# Nanobody variants against Glc operon protein GlcG

The starting design was a 116-residue nanobody that sat across helices and strands of its target, Glc operon protein GlcG from Gammaproteobacteria.

Target sequence: MHSRPSLDAQEITALLDAALAEAGRNEWLVSIAVVDDGGHLLAFRRLPGATPSSAQIAIDKARSAALTRRPTRFFADMLSTGQPGAAFLHNVMPMPGGLPLLHEGQCLGGIAASGVRADFDEQIATAGIAALALTEQRHN

Starting nanobody: QLQLVESGGGLVQAGGSMRLSCAASGSISLDLMGWHRQAPGKQRELVAAIIDRGTPYDDSVKGRFTISRDNTKNTVYLQMNSLKVEDTAVYYCARTLTLIVARTYWGQGTQVTVSS

Structure prediction before any mutation:
């Protein structure tokens, strides 16, 4: 039997709020999802005006990042470099914008955005991670 | 032991350009890398961050600074254009291996001085 770290409520809130702030600074209308290490939803926001399809896409990107422990761009790059098998991988969303939440080699979950250009979706997710990593955080 | 070595700082006239480099002693793939700066009498602040290609910037540098990384060289860059006197600071490279209870590894810092 092992114990392993997991995200607490303050960390989940900090991730979501920082990603929302980055989207807001750029006037981007997106959905943002945070999932646990099993790919199950922990937090979600669809900004008013974000397309309805962005909701499930953000969740799928976050799940893909959590389950694979890789940015979802990794699989998008596989497709663009002639590896079409990426389209058939189970629980993979081969679209940039999802990033794994890593802690000392362990995956705690995933975060993703969807609703704007792929690079901007990833920028939003990066801002969430950066704010959590570089600002006041709780040790547990 | 992980090491980060910054280079490329120095003196530059306002309106000029400068490129900072940060070489890591090991693989930086999937790590959160960033550039921070600390002006005299101020707190250290994030300038730009990168995990892959989507990169947030501080509003004061947006459109002028570009962060990039080369994972084959384990190096992160900060291209600084249209430099202003207000950009004068010590610039630090940062590597964060963990999100929670962040263990951030810092370089020694490189001075950037922008003269009018």
């Amino acid at each position: 039997m092992h114990s392993r770290p997991s995200l607490d409520a303050q960390e989940i809130t900090a991730l979501l709020d920082a990603a929302l702030a980055e989207a807001g600074r750029n006037e981007w209308l997106v959905s943002i999802a945070v999932v646990d290490d099993g790919g199950h939803l922990l937090a979600f926001r669809r900004l008013p005006g974000a397309t309805p399809s962005s909701a499930q896409i953000a969740i799928d990107k976050a799940r893909s990042a959590a389950l694979t422990r890789r940015p979802t761009r990794f699989f998008a790059d596989m497709l663009s470099t002639g590896q079409p098998g990426a389209a058939f991988l189970h629980n993979v969303m081969p679209m940039p914008g999802g990033l794994p939440l890593l802690h000392e080699g362990q995956c705690l979950g995933g975060i993703a955005a969807s609703g704007v250009r792929a690079d901007f979706d990833e920028q939003i997710a990066t801002a969430g991670i950066a704010a959590l990593a570089l600002t006041e955080q709780r040790h547990n | 032991q992980l090491q980060l070595v910054e280079s490329g700082g120095g003196l530059v006239q306002a309106g000029g350009s400068m490129r900072l480099s940060c070489a890591a002693s090991g693989s930086i793939s999937l790590d959160l890398m960033g550039w921070h700066r600390q002006a005299p009498g101020k707190q250290r602040e994030l300038v730009a961050a990168i995990i892959d290609r989507g990169t947030p910037y501080d509003d004061s540098v947006k459109g002028r600074f570009t962060i990039s990384r080369d994972n084959t060289k384990n190096t992160v860059y900060l291209q600084m254009n249209s430099l202003k006197v207000e950009d004068t600071a010590v610039y630090y490279c940062a590597r964060t291996l963990t999100l929670i209870v962040a263990r951030t590894y810092w370089g020694q810092g490189t001075q950037v001085t922008v003269s009018s």

Every structure and binding outcome here came from computation, not experiment. Numbering is sequential along each chain, and residues belong to the nanobody unless marked as the target's.

In CDR2, I51, G54 and P56 lay along the helix around target T126, while D52 and R53 formed salt bridges with target R73 and D77, respectively. CDR3 ran beside the strand carrying target L101 to H103. In CDR1, L30 rested on target P71 and L102, and L32 on target I129 and A130. Framework residues H36 and L46 covered target L134, and D59 paired with target R25. This design served as the first lead.

## 1. G54H/T104S

Under the G54H/T104S variant, interaction with the target was predicted to be strongly disfavoured. The backbone of CDR2 residue G54 had hydrogen-bonded to target E122 and T126, while T104 in CDR3 only grazed target A133 and L134. The variant could not be placed reliably. Histidine may have crowded the helix, though the two mutations were not separated.

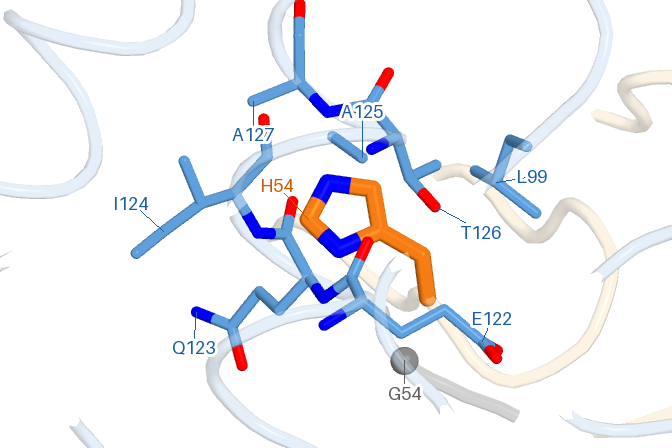
G54H overlaid on the earlier pose near target E122 and T126, with the old side chain gray, the new one orange and target residues blue. In every panel, a dashed line is a polar contact in that particular model; the discussion ignores those that don't recur across predictions.

## 2. L32Y

Bearing the L32Y substitution, the nanobody was predicted to bind much less strongly. The CDR1 leucine had packed against target I129 and A130, and no dependable pose emerged with tyrosine. This small nonpolar patch may not accommodate a rigid ring with a polar tip.

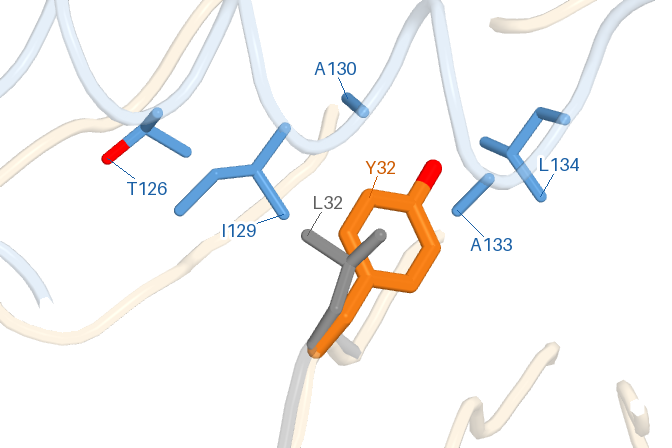
L32Y overlaid on the earlier pose beside target I129, A130 and A133.

## 3. V101R

The V101R change greatly helped predicted binding. Valine at this CDR3 position had only brushed target N140, whereas arginine lay against target E11 and formed a salt bridge with it. A long, positive side chain apparently reached an acidic partner that valine could not use. This variant became the current lead.

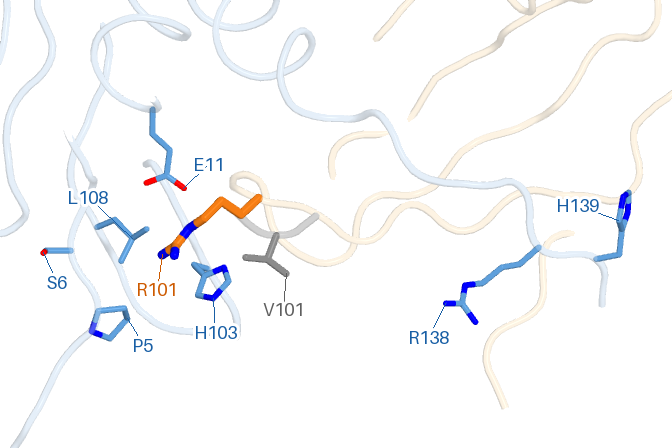
V101R with target S6, E11, H103 and L108.

## 4. L32A/R103T

With L32A/R103T, the modelled interaction was heavily disfavoured relative to the current lead. L32 had rested on target A130, while R103 in CDR3 had no lasting contact. The variant found no convincing pose. Lost leucine packing is a plausible cause, but removing the arginine's charge could also have mattered.

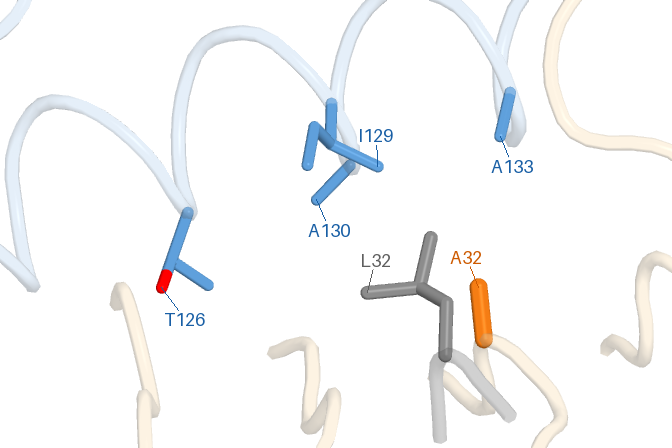
L32A with target T126, I129, A130 and A133.

## 5. R101Y/T104S

Carrying R101Y/T104S, the nanobody was expected to bind less strongly. The salt bridge to target E11 disappeared, leaving Y101 skimming target E136 and S104 skimming target Q137. New contacts elsewhere, including a salt bridge from R103 to target E104, did not make up the difference. Losing R101 seems the likelier cause, since T104 had held no steady contact in the current lead.

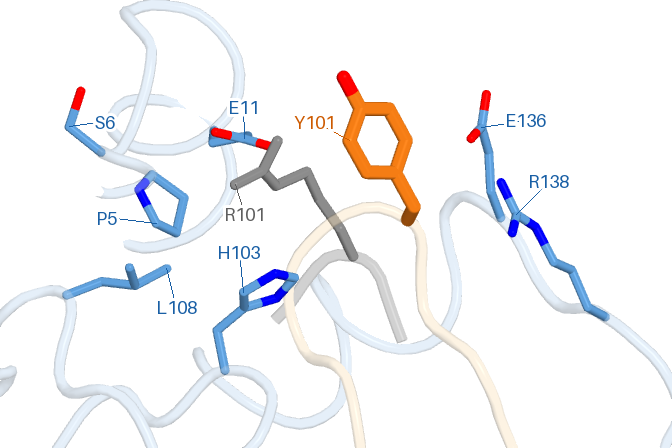
R101Y with target E11, H103, L108 and E136.

## 6. I51W

The I51W change badly hurt computed binding. I51 in CDR2 had nestled among target L99, T126 and I129, where a strand meets a helix. The tryptophan variant had no reliable placement, suggesting that this nonpolar recess was too small for an indole ring.

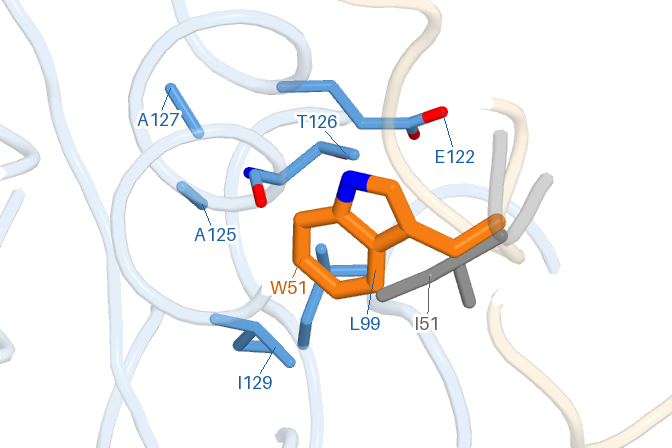
I51W overlaid on the earlier pose among target L99, T126 and I129.

## 7. G54Q

Under G54Q, the predicted interaction was strongly disfavoured. The backbone hydrogen bonds to target E122 and T126 were lost, and the nanobody shifted, leaving glutamine in marginal contact with target E22, R25 and A127. L32 slid from target A130 to target A133, L134 and Q137, and I51 left target L99. Glycine probably allowed a close approach to the helix that neither glutamine nor histidine could match.

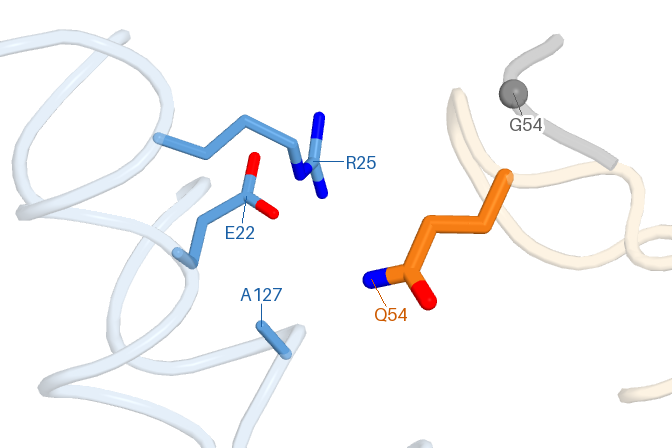
G54Q near target E22, R25 and A127, with the earlier nanobody overlaid on the new pose.

## 8. T55Y

Bearing T55Y, the nanobody bound much less strongly in the model. This CDR2 threonine had scarcely met target Q123, whereas tyrosine packed against target D119, E122 and Q123 and added hydrogen bonds. However, L30 lost target P71, I51 lost target T126, and R53 lost its salt bridge to target D77. The ring may have made its own contacts at the expense of the surrounding fit.

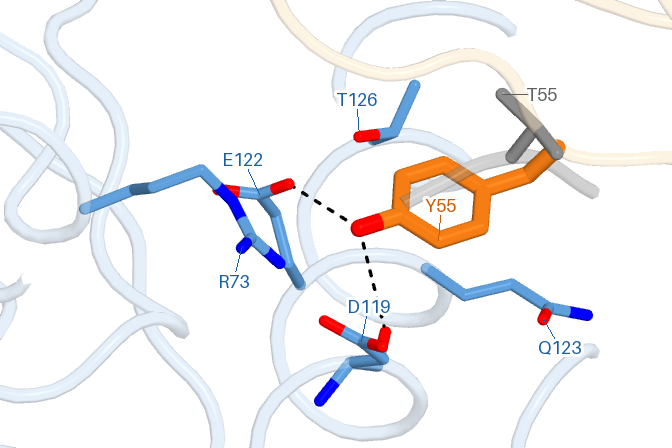
T55Y with target D119, E122 and Q123.

## 9. R53K

The R53K change was roughly neutral for predicted binding, and the current lead stood. Like arginine, lysine at this CDR2 position lay against target R73 and kept a backbone hydrogen bond to target E122, but it made no salt bridge with target D77. That bridge apparently added little, perhaps because the nearby positive charge of target R73 offset it.

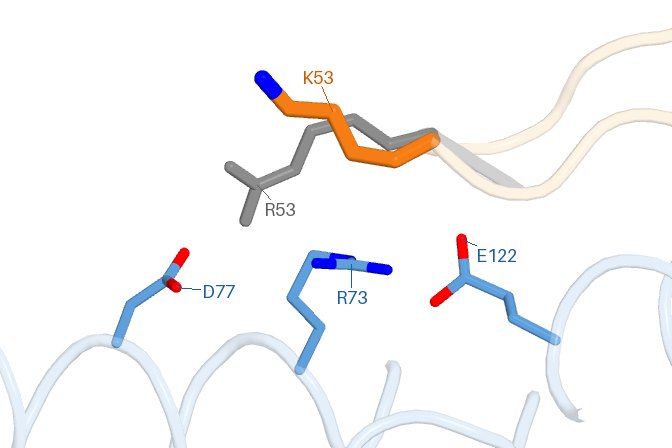
R53K with target R73, D77 and E122.

## 10. A102L

With A102L, the computed interaction was sharply disfavoured. A102 in CDR3 had no persistent contact in the current lead, while leucine packed against target A133 and E136. L32, T96 and I100 gained packing too, so the contacts did not explain the decline.

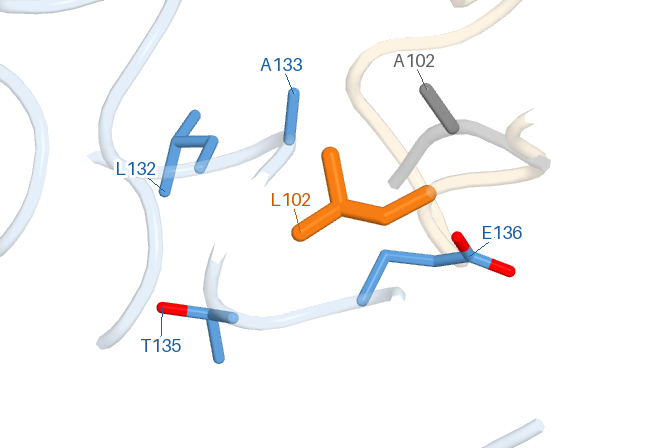
A102L with target L132, A133 and E136.

## 11. R53Q

Bearing R53Q, the nanobody was predicted to bind with about the same strength, and the mutation was not carried forward. Glutamine gave up the salt bridge to target D77 but preserved the packing against target R73 and the backbone hydrogen bond to target E122. Together with R53K, this suggested that a long, flexible side chain mattered more here than charge.

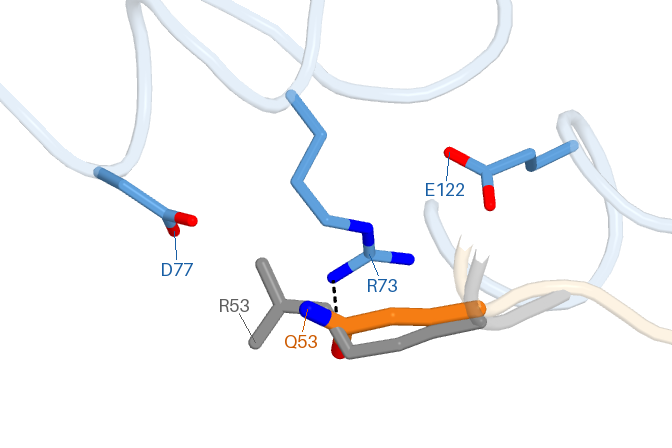
R53Q with target R73, D77 and E122.

## 12. L99M

The L99M change helped modelled binding. The CDR3 leucine had touched target L102 and I129 and shared a backbone hydrogen bond with target L102. Methionine instead lay against target P100 and I129, while T98 picked up target L102 and R101 gained a backbone hydrogen bond to target H103. An unbranched, flexible side chain may have let the loop settle better along the strand. This variant became the current lead, retaining V101R.

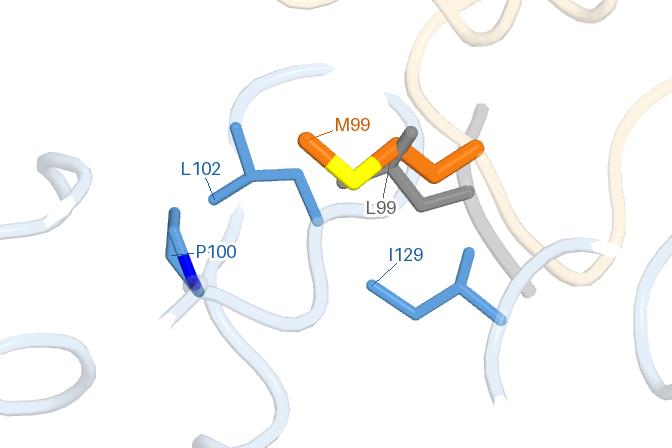
L99M with target P100, L102 and I129.

## 13. S29F/I100L

Under S29F/I100L, interaction with the target was predicted to be favoured. Position 29 in CDR1 made no steady contact before or after. In CDR3, L100 kept isoleucine's packing against target L101, L108 and L132 and its backbone hydrogen bonds to target L102 and H103, and it also reached target A133. Elsewhere, I51 lost touch with target L99. Leucine may have fitted the hydrophobic patch better, but neither mutation was tested alone. Both joined the current lead.

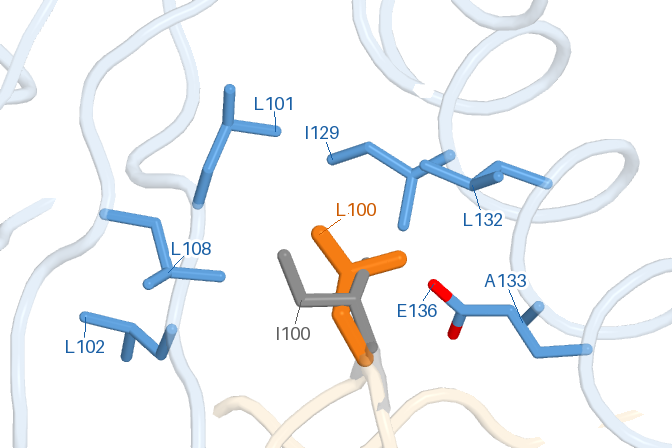
I100L with target L101, L108, L132 and A133.

## 14. R53Y

Carrying R53Y, the nanobody was expected to bind far less strongly. Tyrosine packed against target P71, L99 and E122, giving up the contacts with target R73 and D77 and the backbone hydrogen bond to target E122. The pose moved, pulling L30 off target P71 and H36 off target L134. Since lysine and glutamine were tolerated, the ring's shape was a likelier problem than the lost charge.

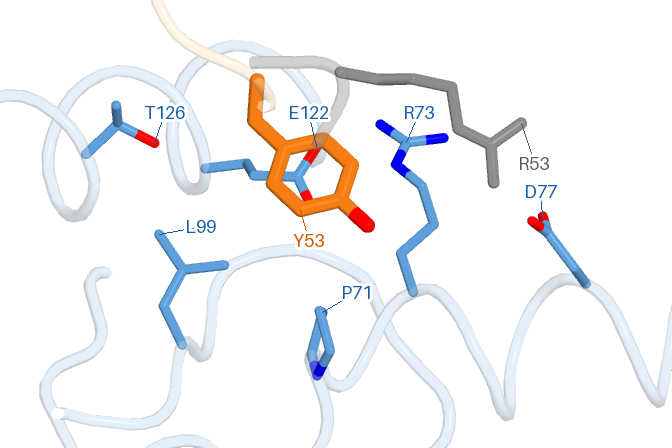
R53Y with target P71, R73, D77, L99 and E122.

## 15. D52M

The D52M change severely hurt predicted binding. D52 in CDR2 had rested on target P71 and formed a salt bridge with target R73, despite lying near the like-charged target E122. With methionine, no trustworthy pose was found. A neutral side chain presumably could not replace the charge pairing.

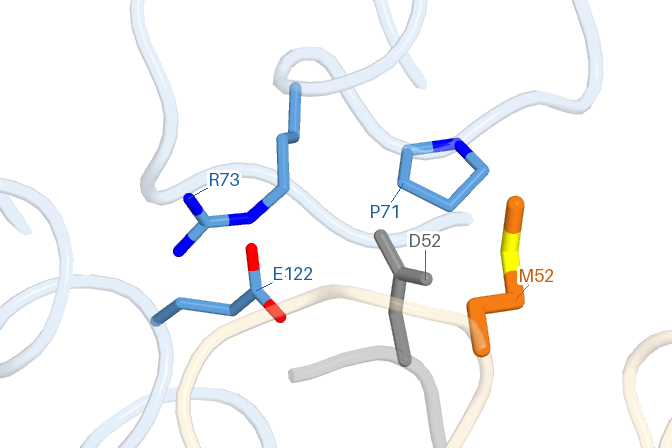
D52M overlaid on the earlier pose beside target P71, R73 and E122.

## 16. P56Y/R101A

With P56Y/R101A, the modelled interaction was greatly disfavoured. P56 in CDR2 had sat on target Q123, T126 and A127, whereas tyrosine met target E22 and A127 in a shifted pose. R101 had paired with target E11, packed against target H103 and L108, and hydrogen-bonded to the backbone of target S6. Alanine merely grazed target E136 and N140. The salt bridge from D52 to target R73 also broke. Either mutation could have been responsible.

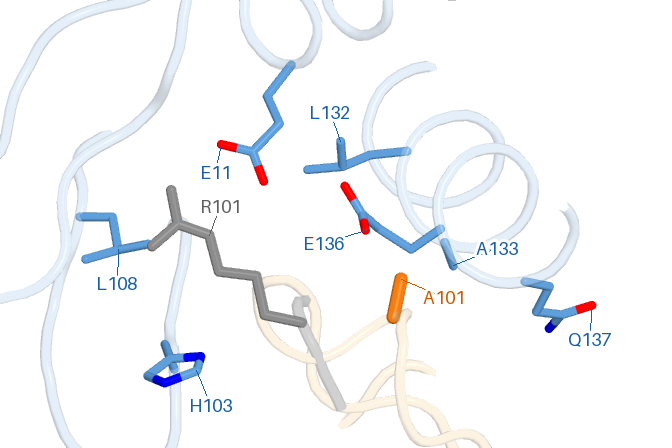
R101A with target E11, H103, L108 and E136.

## 17. D52I

Bearing D52I, the nanobody was predicted to bind much less strongly. Isoleucine removed the carboxylate that had paired with target R73 beside target P71, and the variant could not be placed with confidence. Branched and unbranched nonpolar replacements thus fared alike, pointing to a need for aspartate's charge or compact polar shape.

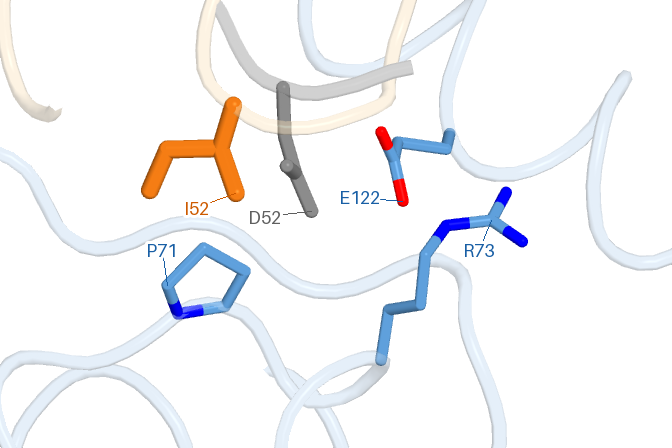
D52I overlaid on the earlier pose beside target P71, R73 and E122.

## The resulting design and what GlcG wants

The best design overall came from variant 13 and carried S29F/L99M/I100L/V101R. Its interface was modelled with confidence, and its predicted binding was far better than that of the start.

Final nanobody: QLQLVESGGGLVQAGGSMRLSCAASGSIFLDLMGWHRQAPGKQRELVAAIIDRGTPYDDSVKGRFTISRDNTKNTVYLQMNSLKVEDTAVYYCARTLTMLRARTYWGQGTQVTVSS

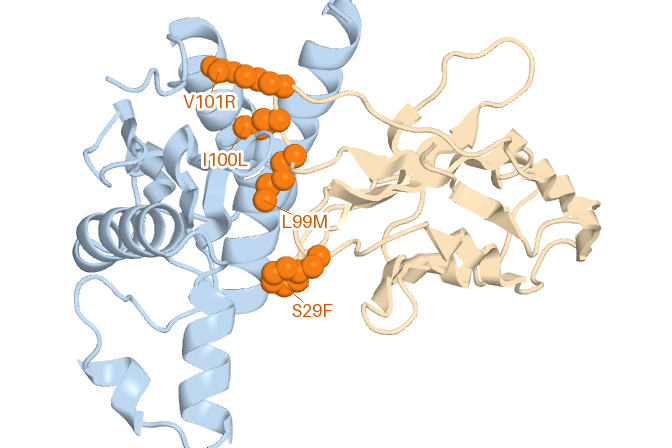
The whole final complex, with the target pale blue, the nanobody pale orange and side chains that differ from the start as orange spheres.

The predictions favoured a CDR3 that hydrogen-bonded through its backbone to target L102 and H103, with nonpolar side chains filling the space alongside. That meant flexible methionine at 99, an aliphatic residue at 100 against target L101, L108 and L132, and arginine at 101 to reach target E11.

In CDR2, they favoured a close fit to the helix around target T126: isoleucine at 51, aspartate at 52 facing target R73, and glycine at 54. Position 53 accepted arginine, lysine or glutamine. Leucine suited position 32 in CDR1, over target A130. L30, P56 and the framework contacts with target L134 and R25 persisted, though their individual contributions were not isolated.

The predictions argued against aromatic rings at 32, 51, 53 and 55, nonpolar replacements at 52, and added bulk at 54 or 102. Extra local contacts were a poor guide, and the favoured designs refined CDR3 while leaving the CDR2 sequence intact.